Shaping a nanobody against a DUF458 protein

A lysine sits right beside a glutamate on one helix of our target, a DUF458 domain-containing protein from Bacillota. Its long side chain offers a partner both a positive charge and a stretch of hydrocarbon to rest against.

The target sequence is: MQFISPTDGCLSAEDTFQTIMDFVKEEENKYRLIVGTDSQPGFDEAVFVTAIVIYRVGRGGRYFYHKSSINFKAGMKQRIFYEVSRSLKVAGELTSLLASEEVLAENVELEVHIDVGENGPTNQIIKEVVGMVVGSGFEAYIKPDAYAASTVADKFTK

The starting binder is a nanobody of 120 residues: QVQLVESGGGLVQAGGSLRLSCAASGFTDDDYSVNWFRRAPGKEREFVAAISSSGGGTFYTDSVQGRFTISRDHAKNTVSLQMNSLRPEDTAVYYCAAVTEEGGKFYAYWGQGTRVTVSA

In silico complex, binder last:
Amino acid sequence: MQFISPTDGCLSAEDTFQTIMDFVKEEENKYRLIVGTDSQPGFDEAVFVTAIVIYRVGRGGRYFYHKSSINFKAGMKQRIFYEVSRSLKVAGELTSLLASEEVLAENVELEVHIDVGENGPTNQIIKEVVGMVVGSGFEAYIKPDAYAASTVADKFTK
Amino acid sequence: QVQLVESGGGLVQAGGSLRLSCAASGFTDDDYSVNWFRRAPGKEREFVAAISSSGGGTFYTDSVQGRFTISRDHAKNTVSLQMNSLRPEDTAVYYCAAVTEEGGKFYAYWGQGTRVTVSA
């Protein structure tokens, strides 16, 4: 899996995660590390974009994204479950790296953002997808509090 | 006092079936979802299946799709997981979890787990 960064271009997953760790080590601060996936359905495939955003609280941040097209014919509800599954895979890898670094684990709050909200067609599955994220050991955020990672993903699903 | 109690675990040979049950009590209404998770020895807990509060929406992880069926009985406040065509890799402790929303926050409630062992 490869990620694209506006600053560093195309990076392997390993290099992406190391870049994030280096960003945290560069300056003492509190950090928000956000993972989210969004998708756009097509005729016989869907485009999925997984975004990683790392924010320094009170300052700026950086983002990375992975875009892929997949043969996908299931409806909206199943597509959203797949989005969450992709985010959880990336969040698990990031958590593993954070666990190896005591200072990073203390200062970094990892968040999984889910592209669902109480106002719209996704309101019917909120508890189910929140359950996936919380059950996997992560904090879950929905709209409107879940905008940063999904905004990056949305930008690149077209 | 919200409580979730799993039952129906046991030892079964590959190809066999088991039916897990998750009995819920202490909720003020039926407006909660139920997820099943499992944890195999030495592995992280993983999502298995979910059912919506209405019972109309069901979701499955790929490895169980077509073999497991989640269902909900609102009158008995139970959620069942029918597990067919069991494989040794389905061996795990199975947990049910209910998710509610209150004041814009989400809360998860967990059962104690029920052990499923699938022998070759």
């Amino acid at each position: 899996m490869q990620f694209i960064s506006p600053t560093d271009g195309c990076l392997s997953a390993e290099d992406t995660f190391q870049t994030i760790m280096d960003f945290v080590k560069e300056e003492e601060n509190k950090y928000r590390l956000i993972v989210g996936t969004d998708s756009q359905p097509g005729f016989d495939e869907a485009v999925f974009v997984t975004a990683i955003v790392i924010y320094r609280v009170g300052r700026g941040g950086r983002y990375f994204y992975h875009k892929s097209s997949i043969n996908f014919k299931a409806g909206m509800k199943q597509r959203i479950f797949y989005e969450v599954s992709r985010s959880l895979k990336v969040a698990g890898e990031l958590t593993s790296l954070l666990a190896s670094e005591e200072v990073l684990a203390e200062n970094v709050e990892l968040e999984v953002h889910i592209d669902v909200g109480e106002n719209g067609p996704t309101n019917q599955i909120i508890k189910e997808v929140v359950g996936m994220v919380v059950g996997s050991g992560f904090e879950a955020y929905i709209k409107p509090d879940a905008y940063a990672a999904s905004t990056v993903a949305d930008k690149f699903t077209k | 006092q919200v409580q979730l109690v799993e039952s129906g675990g046991g030892l079964v040979q590959a190809g066999g079936s088991l039916r897990l049950s998750c009995a819920a009590s202490g909720f003020t209404d039926d407006d909660y979802s139920v997820n099943w998770f499992r944890r195999a020895p030495g592995k992280e807990r993983e999502f298995v299946a979910a059912i919506s509060s209405s019972g109309g929406g069901t979701f499955y992880t790929d490895s169980v799709q077509g073999r497991f069926t989640i269902s909900r009985d609102h009158a008995k406040n139970t959620v069942s997981l029918q597990m067919n065509s069991l494989r040794p890799e389905d061996t795990a402790v199975y947990y049910c979890a209910a998710v509610t929303e209150e004041g814009g926050k989400f809360y998860a409630y967990w059962g104690q787990g029920t052990r499923v062992t699938v022998s070759a």

Residues are numbered sequentially along each chain, not by an antibody scheme. Every structure and binding outcome here is computed, with nothing measured in a lab. Each variant is built on the best design so far, the incumbent, and compared with it.

Does F to Y at position 106 make a stronger binder, a weaker one, or no difference? A stronger one, by prediction. The starting design has no reliably modelled placement on the target, but now the CDR3 tyrosine hydrogen bonds to target E118 and lies against I126, K127 and I142. The added hydroxyl plausibly helps the loop settle. This variant becomes the incumbent.

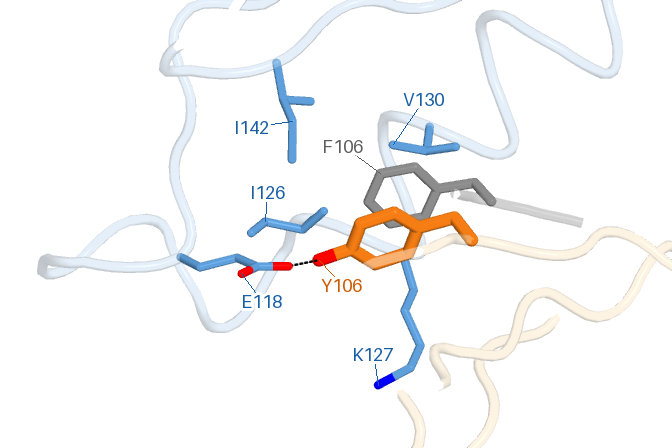
F to Y at position 106, with the old side chain in gray, the new one in orange, and target E118, I126, K127, V130 and I142 in blue. Dashes in these pictures mark polar contacts in a single prediction; the text counts only contacts that most of the models share.

Is V to E at position 99 bad news for binding? Yes, predicted binding suffers badly. The CDR3 valine rests against target K127, and with glutamate the nanobody can no longer be placed with confidence. An acid near a lysine sounds attractive, but burying a charge in a snug, nonpolar spot probably costs more than it returns. Valine stays.

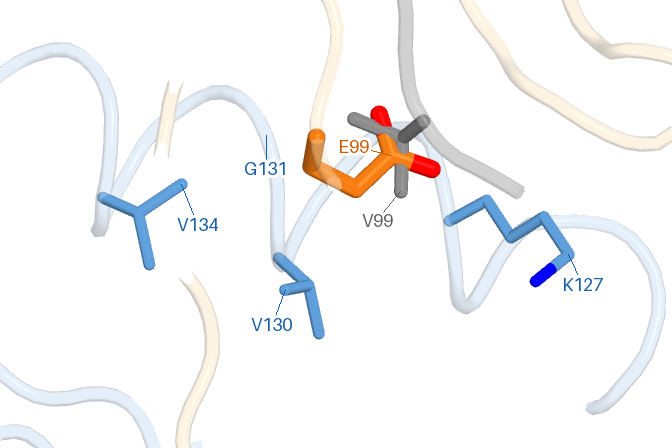
V to E at position 99, with target K127, V130, G131 and V134.

Does T to E at position 100 help or hurt? It hurts predicted binding. Both side chains only graze target K127. Elsewhere, binder D31 and S33 gain hydrogen bonds to that lysine and binder S52 meets target E128, while binder F37 loses touch with target G131. These shifts do not clearly explain the decline, and the mutation is dropped.

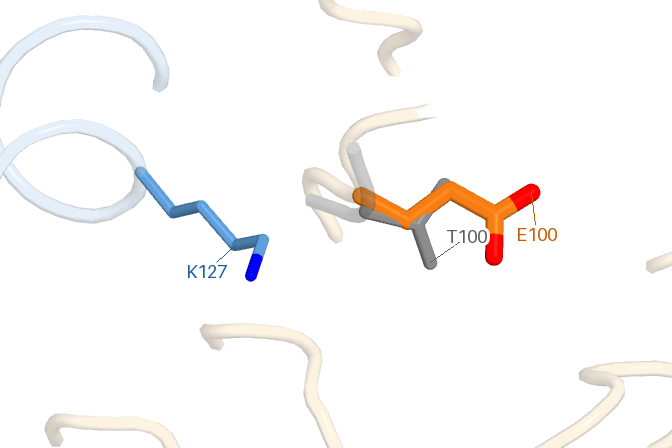
T to E at position 100, with target K127.

After V to M at position 34 and K to R at position 105, how does the binder compare with the incumbent? It is predicted to bind worse. Neither original residue, in CDR1 and CDR3 respectively, touches the target consistently, yet the variant has no dependable bound arrangement. The effect may run through loop shape, and neither mutation can be singled out. Both are discarded.

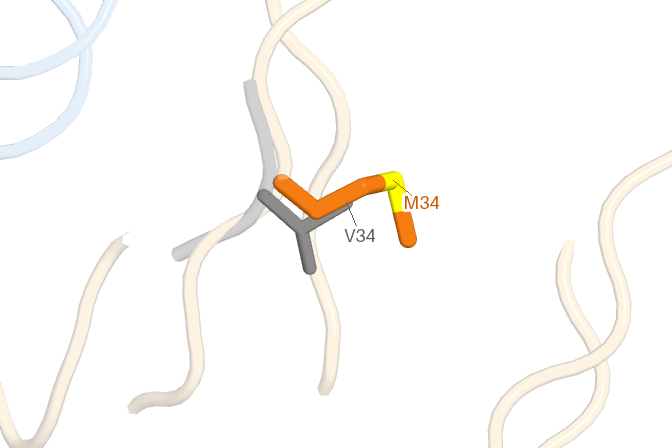
V to M at position 34, with no target residue near enough to draw.

Do S to A at position 33 and N to M at position 35 leave the target held more firmly? Yes, more firmly in the model. Alanine keeps serine's contacts with target K127 and E128. Methionine gives up asparagine's hydrogen bond to the E128 backbone and lies across E128 and G131. Binder F37 loses its contact with G131, and A50 and S52 lose theirs with E128. Glycine leaves a helix surface open, so a more nonpolar CDR1 may cover it better, though the credit belongs to the pair. Both mutations carry forward.

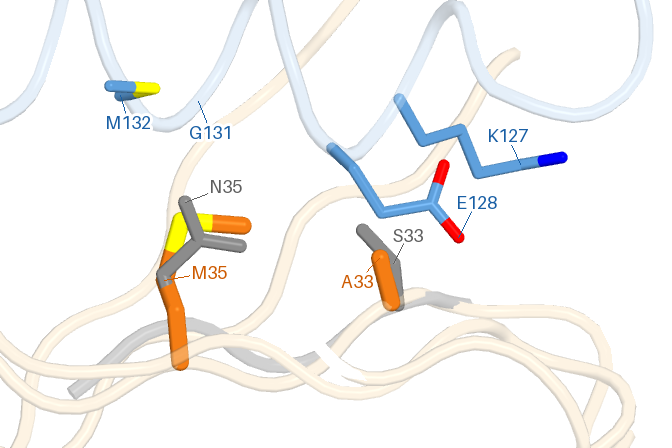
S to A at position 33 and N to M at position 35, with target K127, E128, G131 and M132.

Where does G to D at position 57 belong: stronger, weaker or unchanged? Stronger, the prediction says. The CDR2 glycine makes no lasting contact, whereas aspartate reaches target K77 and forms a salt bridge. That pairing of opposite charges is the likely benefit, and the incumbent now includes D57.

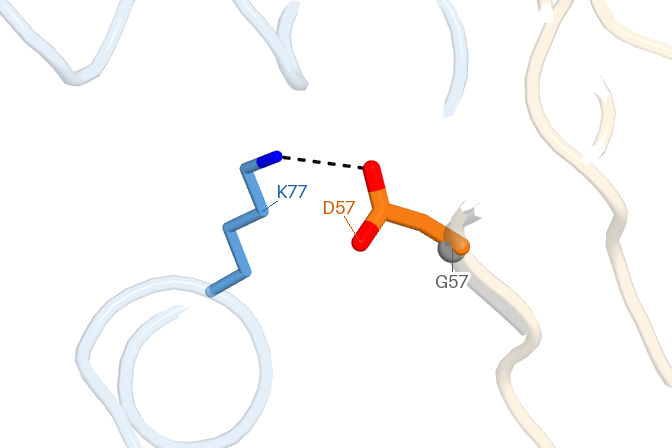
G to D at position 57, with target K77.

Does D to Q at position 57 spell trouble? Yes, modelled binding weakens. Glutamine still leans on target K77, but its neutral amide cannot form the salt bridge. This suggests that the charge matters beyond simple contact, and aspartate stays.

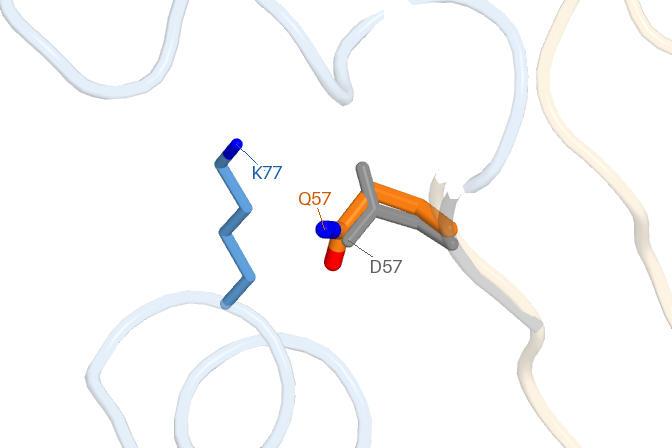
D to Q at position 57, with target K77.

Taken together, do S to K at position 52 and D to F at position 57 hurt or help? They hurt predicted binding a great deal. Serine only brushes target E128, while lysine hydrogen bonds to the backbone of target Q124. Phenylalanine touches target K77 without the salt bridge, and binder Y106 picks up contact with target I142. Removing an acid and adding a base near K77 probably outweighs those gains, although the two effects are not separated. Neither is kept.

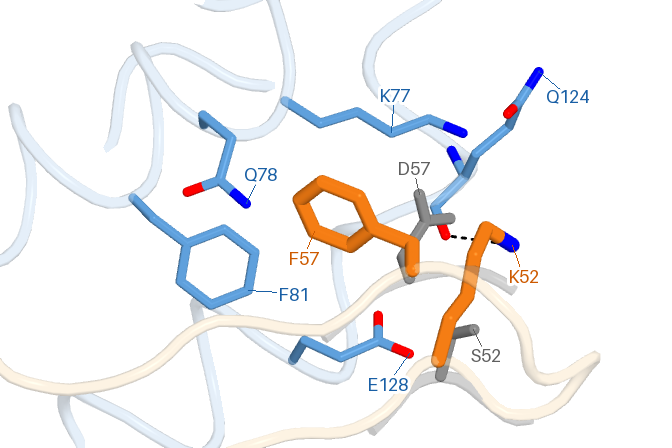
S to K at position 52 and D to F at position 57, with target K77, Q78, F81, Q124 and E128.

With M to H at position 35, how does the binder measure up to the incumbent? It is expected to bind comparably. Histidine covers target E128 and G131 as methionine does, adds M132, and hydrogen bonds to the E128 backbone. The extra contacts bring no clear advantage, perhaps because burying a polar ring has its own cost. Methionine remains.

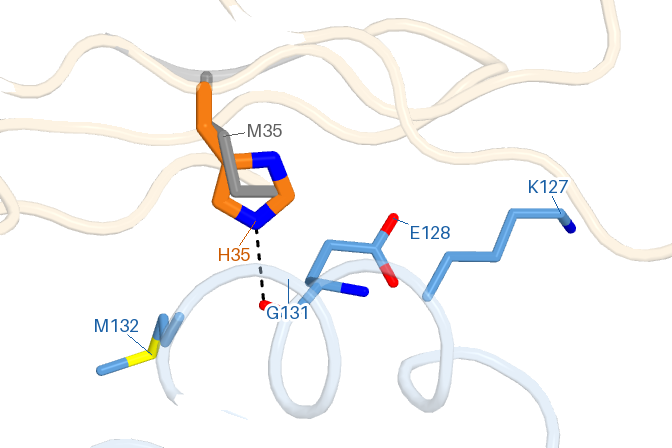
M to H at position 35, with target K127, E128, G131 and M132.

Is the target bound more firmly after F to G at position 59? No, far less firmly, as computed. This CDR2 ring nestles among target K77, Q78, F81 and E128, while glycine merely skims Q78 and F81. Binder F47 also loses target F81, and Y106 loses its hydrogen bond to E118, although D57 gains target I125. The ring appears to brace much of the interface, and it is retained.

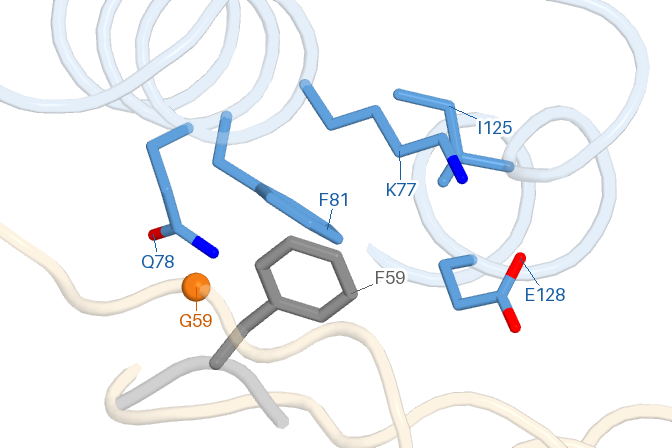
F to G at position 59, with target K77, Q78, F81, I125 and E128.

Is the binder stronger, weaker or unchanged with Y to L at position 106? Much weaker, by prediction. In the incumbent, tyrosine hydrogen bonds to target E118 and contacts I126, K127 and V130. Leucine keeps only K127 and V130. The lost contacts may contribute, but the branched side chain could also sit awkwardly here. Tyrosine stays.

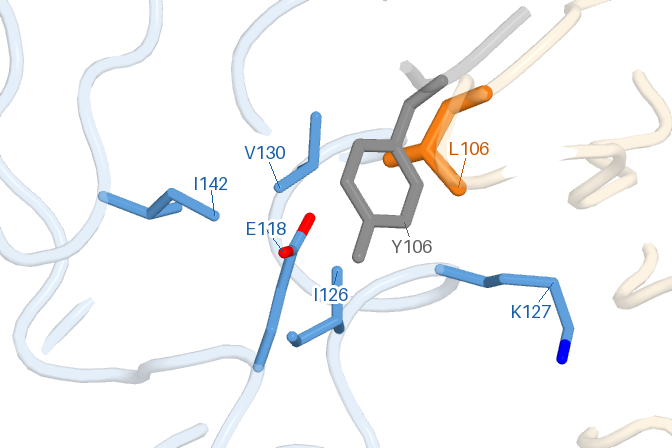
Y to L at position 106, with target E118, I126, K127, V130 and I142.

Is Y to A at position 106 bad news? No, the predicted effect is about neutral. Alanine touches only target V130, but the backbone of binder G104 now hydrogen bonds to E118, and binder V99 reaches target G131. A small residue seemingly lets CDR3 compensate in a way leucine does not, so the tyrosine's own contacts look replaceable. With no clear gain, the incumbent stands.

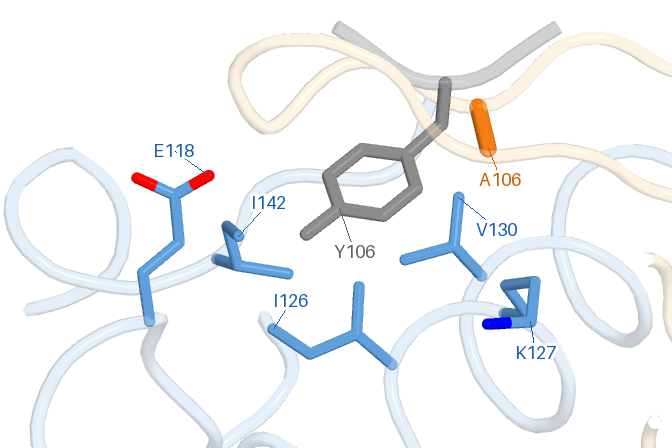
Y to A at position 106, with target E118, I126, K127, V130 and I142.

Do D to P at position 31 and T to I at position 58 help or hurt? They sharply hurt modelled binding. Proline forfeits the CDR1 salt bridge to target K127, and isoleucine loses the CDR2 backbone hydrogen bond to target Q78. Each new residue hardly reaches the old partner. Either loss could matter, and both mutations are set aside.

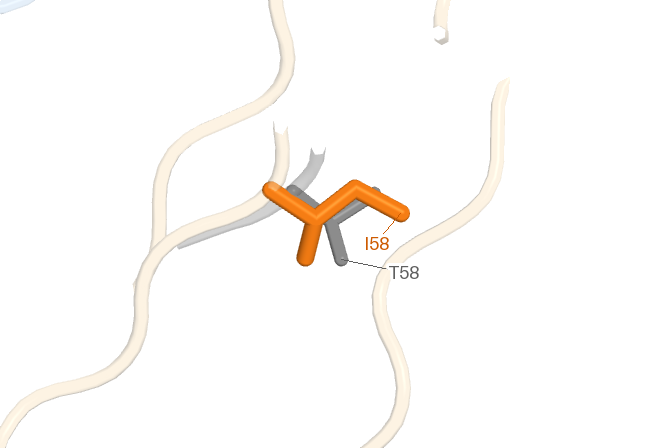
T to I at position 58, with no target residue near enough to draw.

Following D to Y at position 57, how does binding compare with the incumbent's? It is predicted to be worse. Tyrosine lies against target K77 but offers no negative charge. As with glutamine, contact alone seems a poor substitute for the salt bridge, so aspartate holds its place.

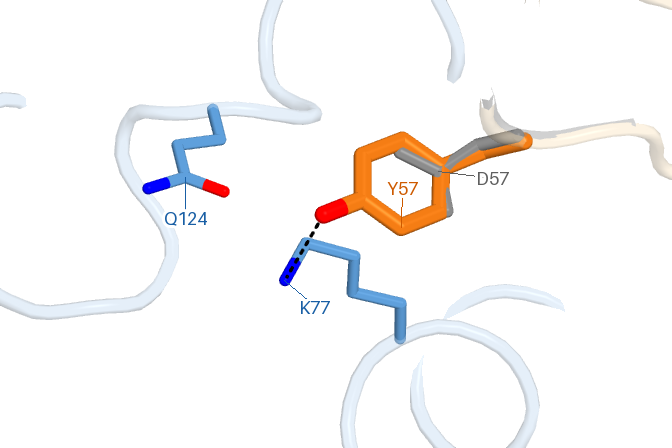
D to Y at position 57, with target K77 and Q124.

Does F to I at position 59 tighten the grip on the target? No, the computed grip is far looser. Isoleucine keeps target F81 but loses K77, Q78 and E128, and binder F47 again parts from F81. Alongside the glycine result, this suggests that the spot needs a broad, flat ring as well as hydrophobicity. Phenylalanine stays.

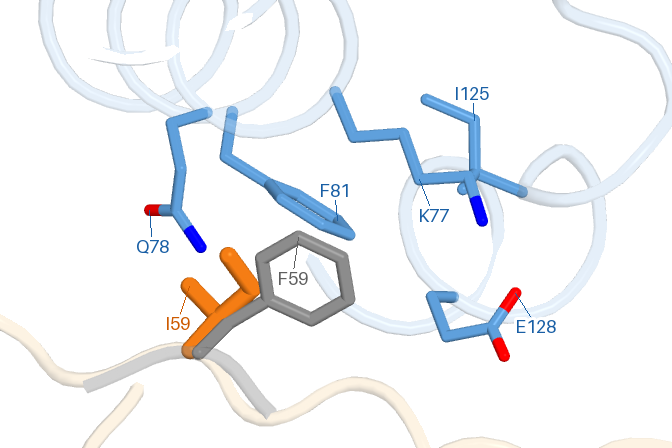
F to I at position 59, with target K77, Q78, F81, I125 and E128.

How should we class E to T at position 101: stronger, weaker or no change? Essentially no change in predicted binding. The CDR3 glutamate sits near target E118, a like charge, while threonine removes that pairing and contacts K127. The repulsion may simply be mild, and the incumbent keeps its glutamate.

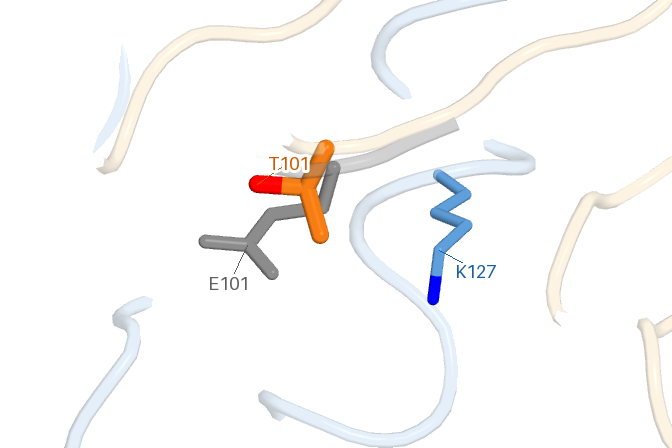
E to T at position 101, with target K127.

Does A to L at position 108 spell trouble for binding? No, predicted binding improves. Alanine has no consistent target contact, but the longer leucine reaches from CDR3 to target V134. The meeting of two nonpolar side chains probably explains the gain, and the mutation is kept.

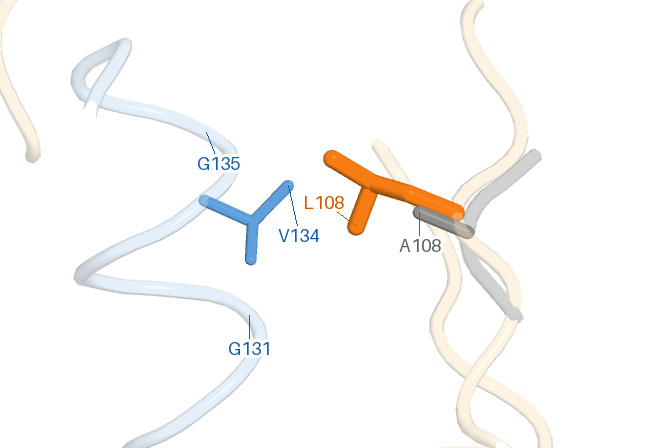
A to L at position 108, with target G131, V134 and G135.

That variant is the best overall, and its predicted binding is far better than the start's, with a confidently modelled interface. It differs from the start by carrying A33, M35, D57, Y106 and L108.

Its sequence is: QVQLVESGGGLVQAGGSLRLSCAASGFTDDDYAVMWFRRAPGKEREFVAAISSSGGDTFYTDSVQGRFTISRDHAKNTVSLQMNSLRPEDTAVYYCAAVTEEGGKYYLYWGQGTRVTVSA

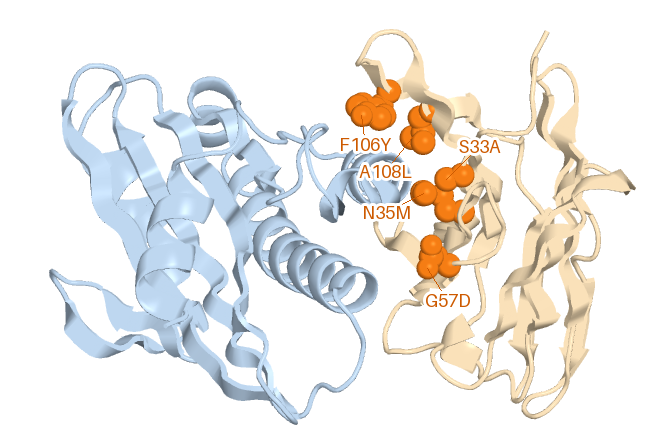
The whole final complex, with the target in pale blue, the binder in pale orange, and side chains that differ from the start as orange spheres.

So what does this target want? Around target K77, Q78 and F81, the predictions favor an acid at binder position 57 and an aromatic ring at 59, beside the backbone hydrogen bond from T58. Along the target helix from K127 to V134, they favor mostly nonpolar cover: alanine at 33 together with methionine at 35 (histidine does about as well), valine at 99 and leucine at 108. Binder D31 pairs with target K127, while framework residues F37, R45, F47 and W110 complete the interface around target F81, M132 and G135. A hydrogen bond to target E118 also appears useful, whether from tyrosine at 106 or from the loop backbone when 106 is alanine.

The predictions disfavor glutamate at binder positions 99 and 100, an uncharged residue at 57, loss of the ring at 59, and leucine or phenylalanine at 106. The paired mutations at 31 and 58, at 34 and 105, and at 52 and 57 are also disfavored, though the blame within each pair is unresolved.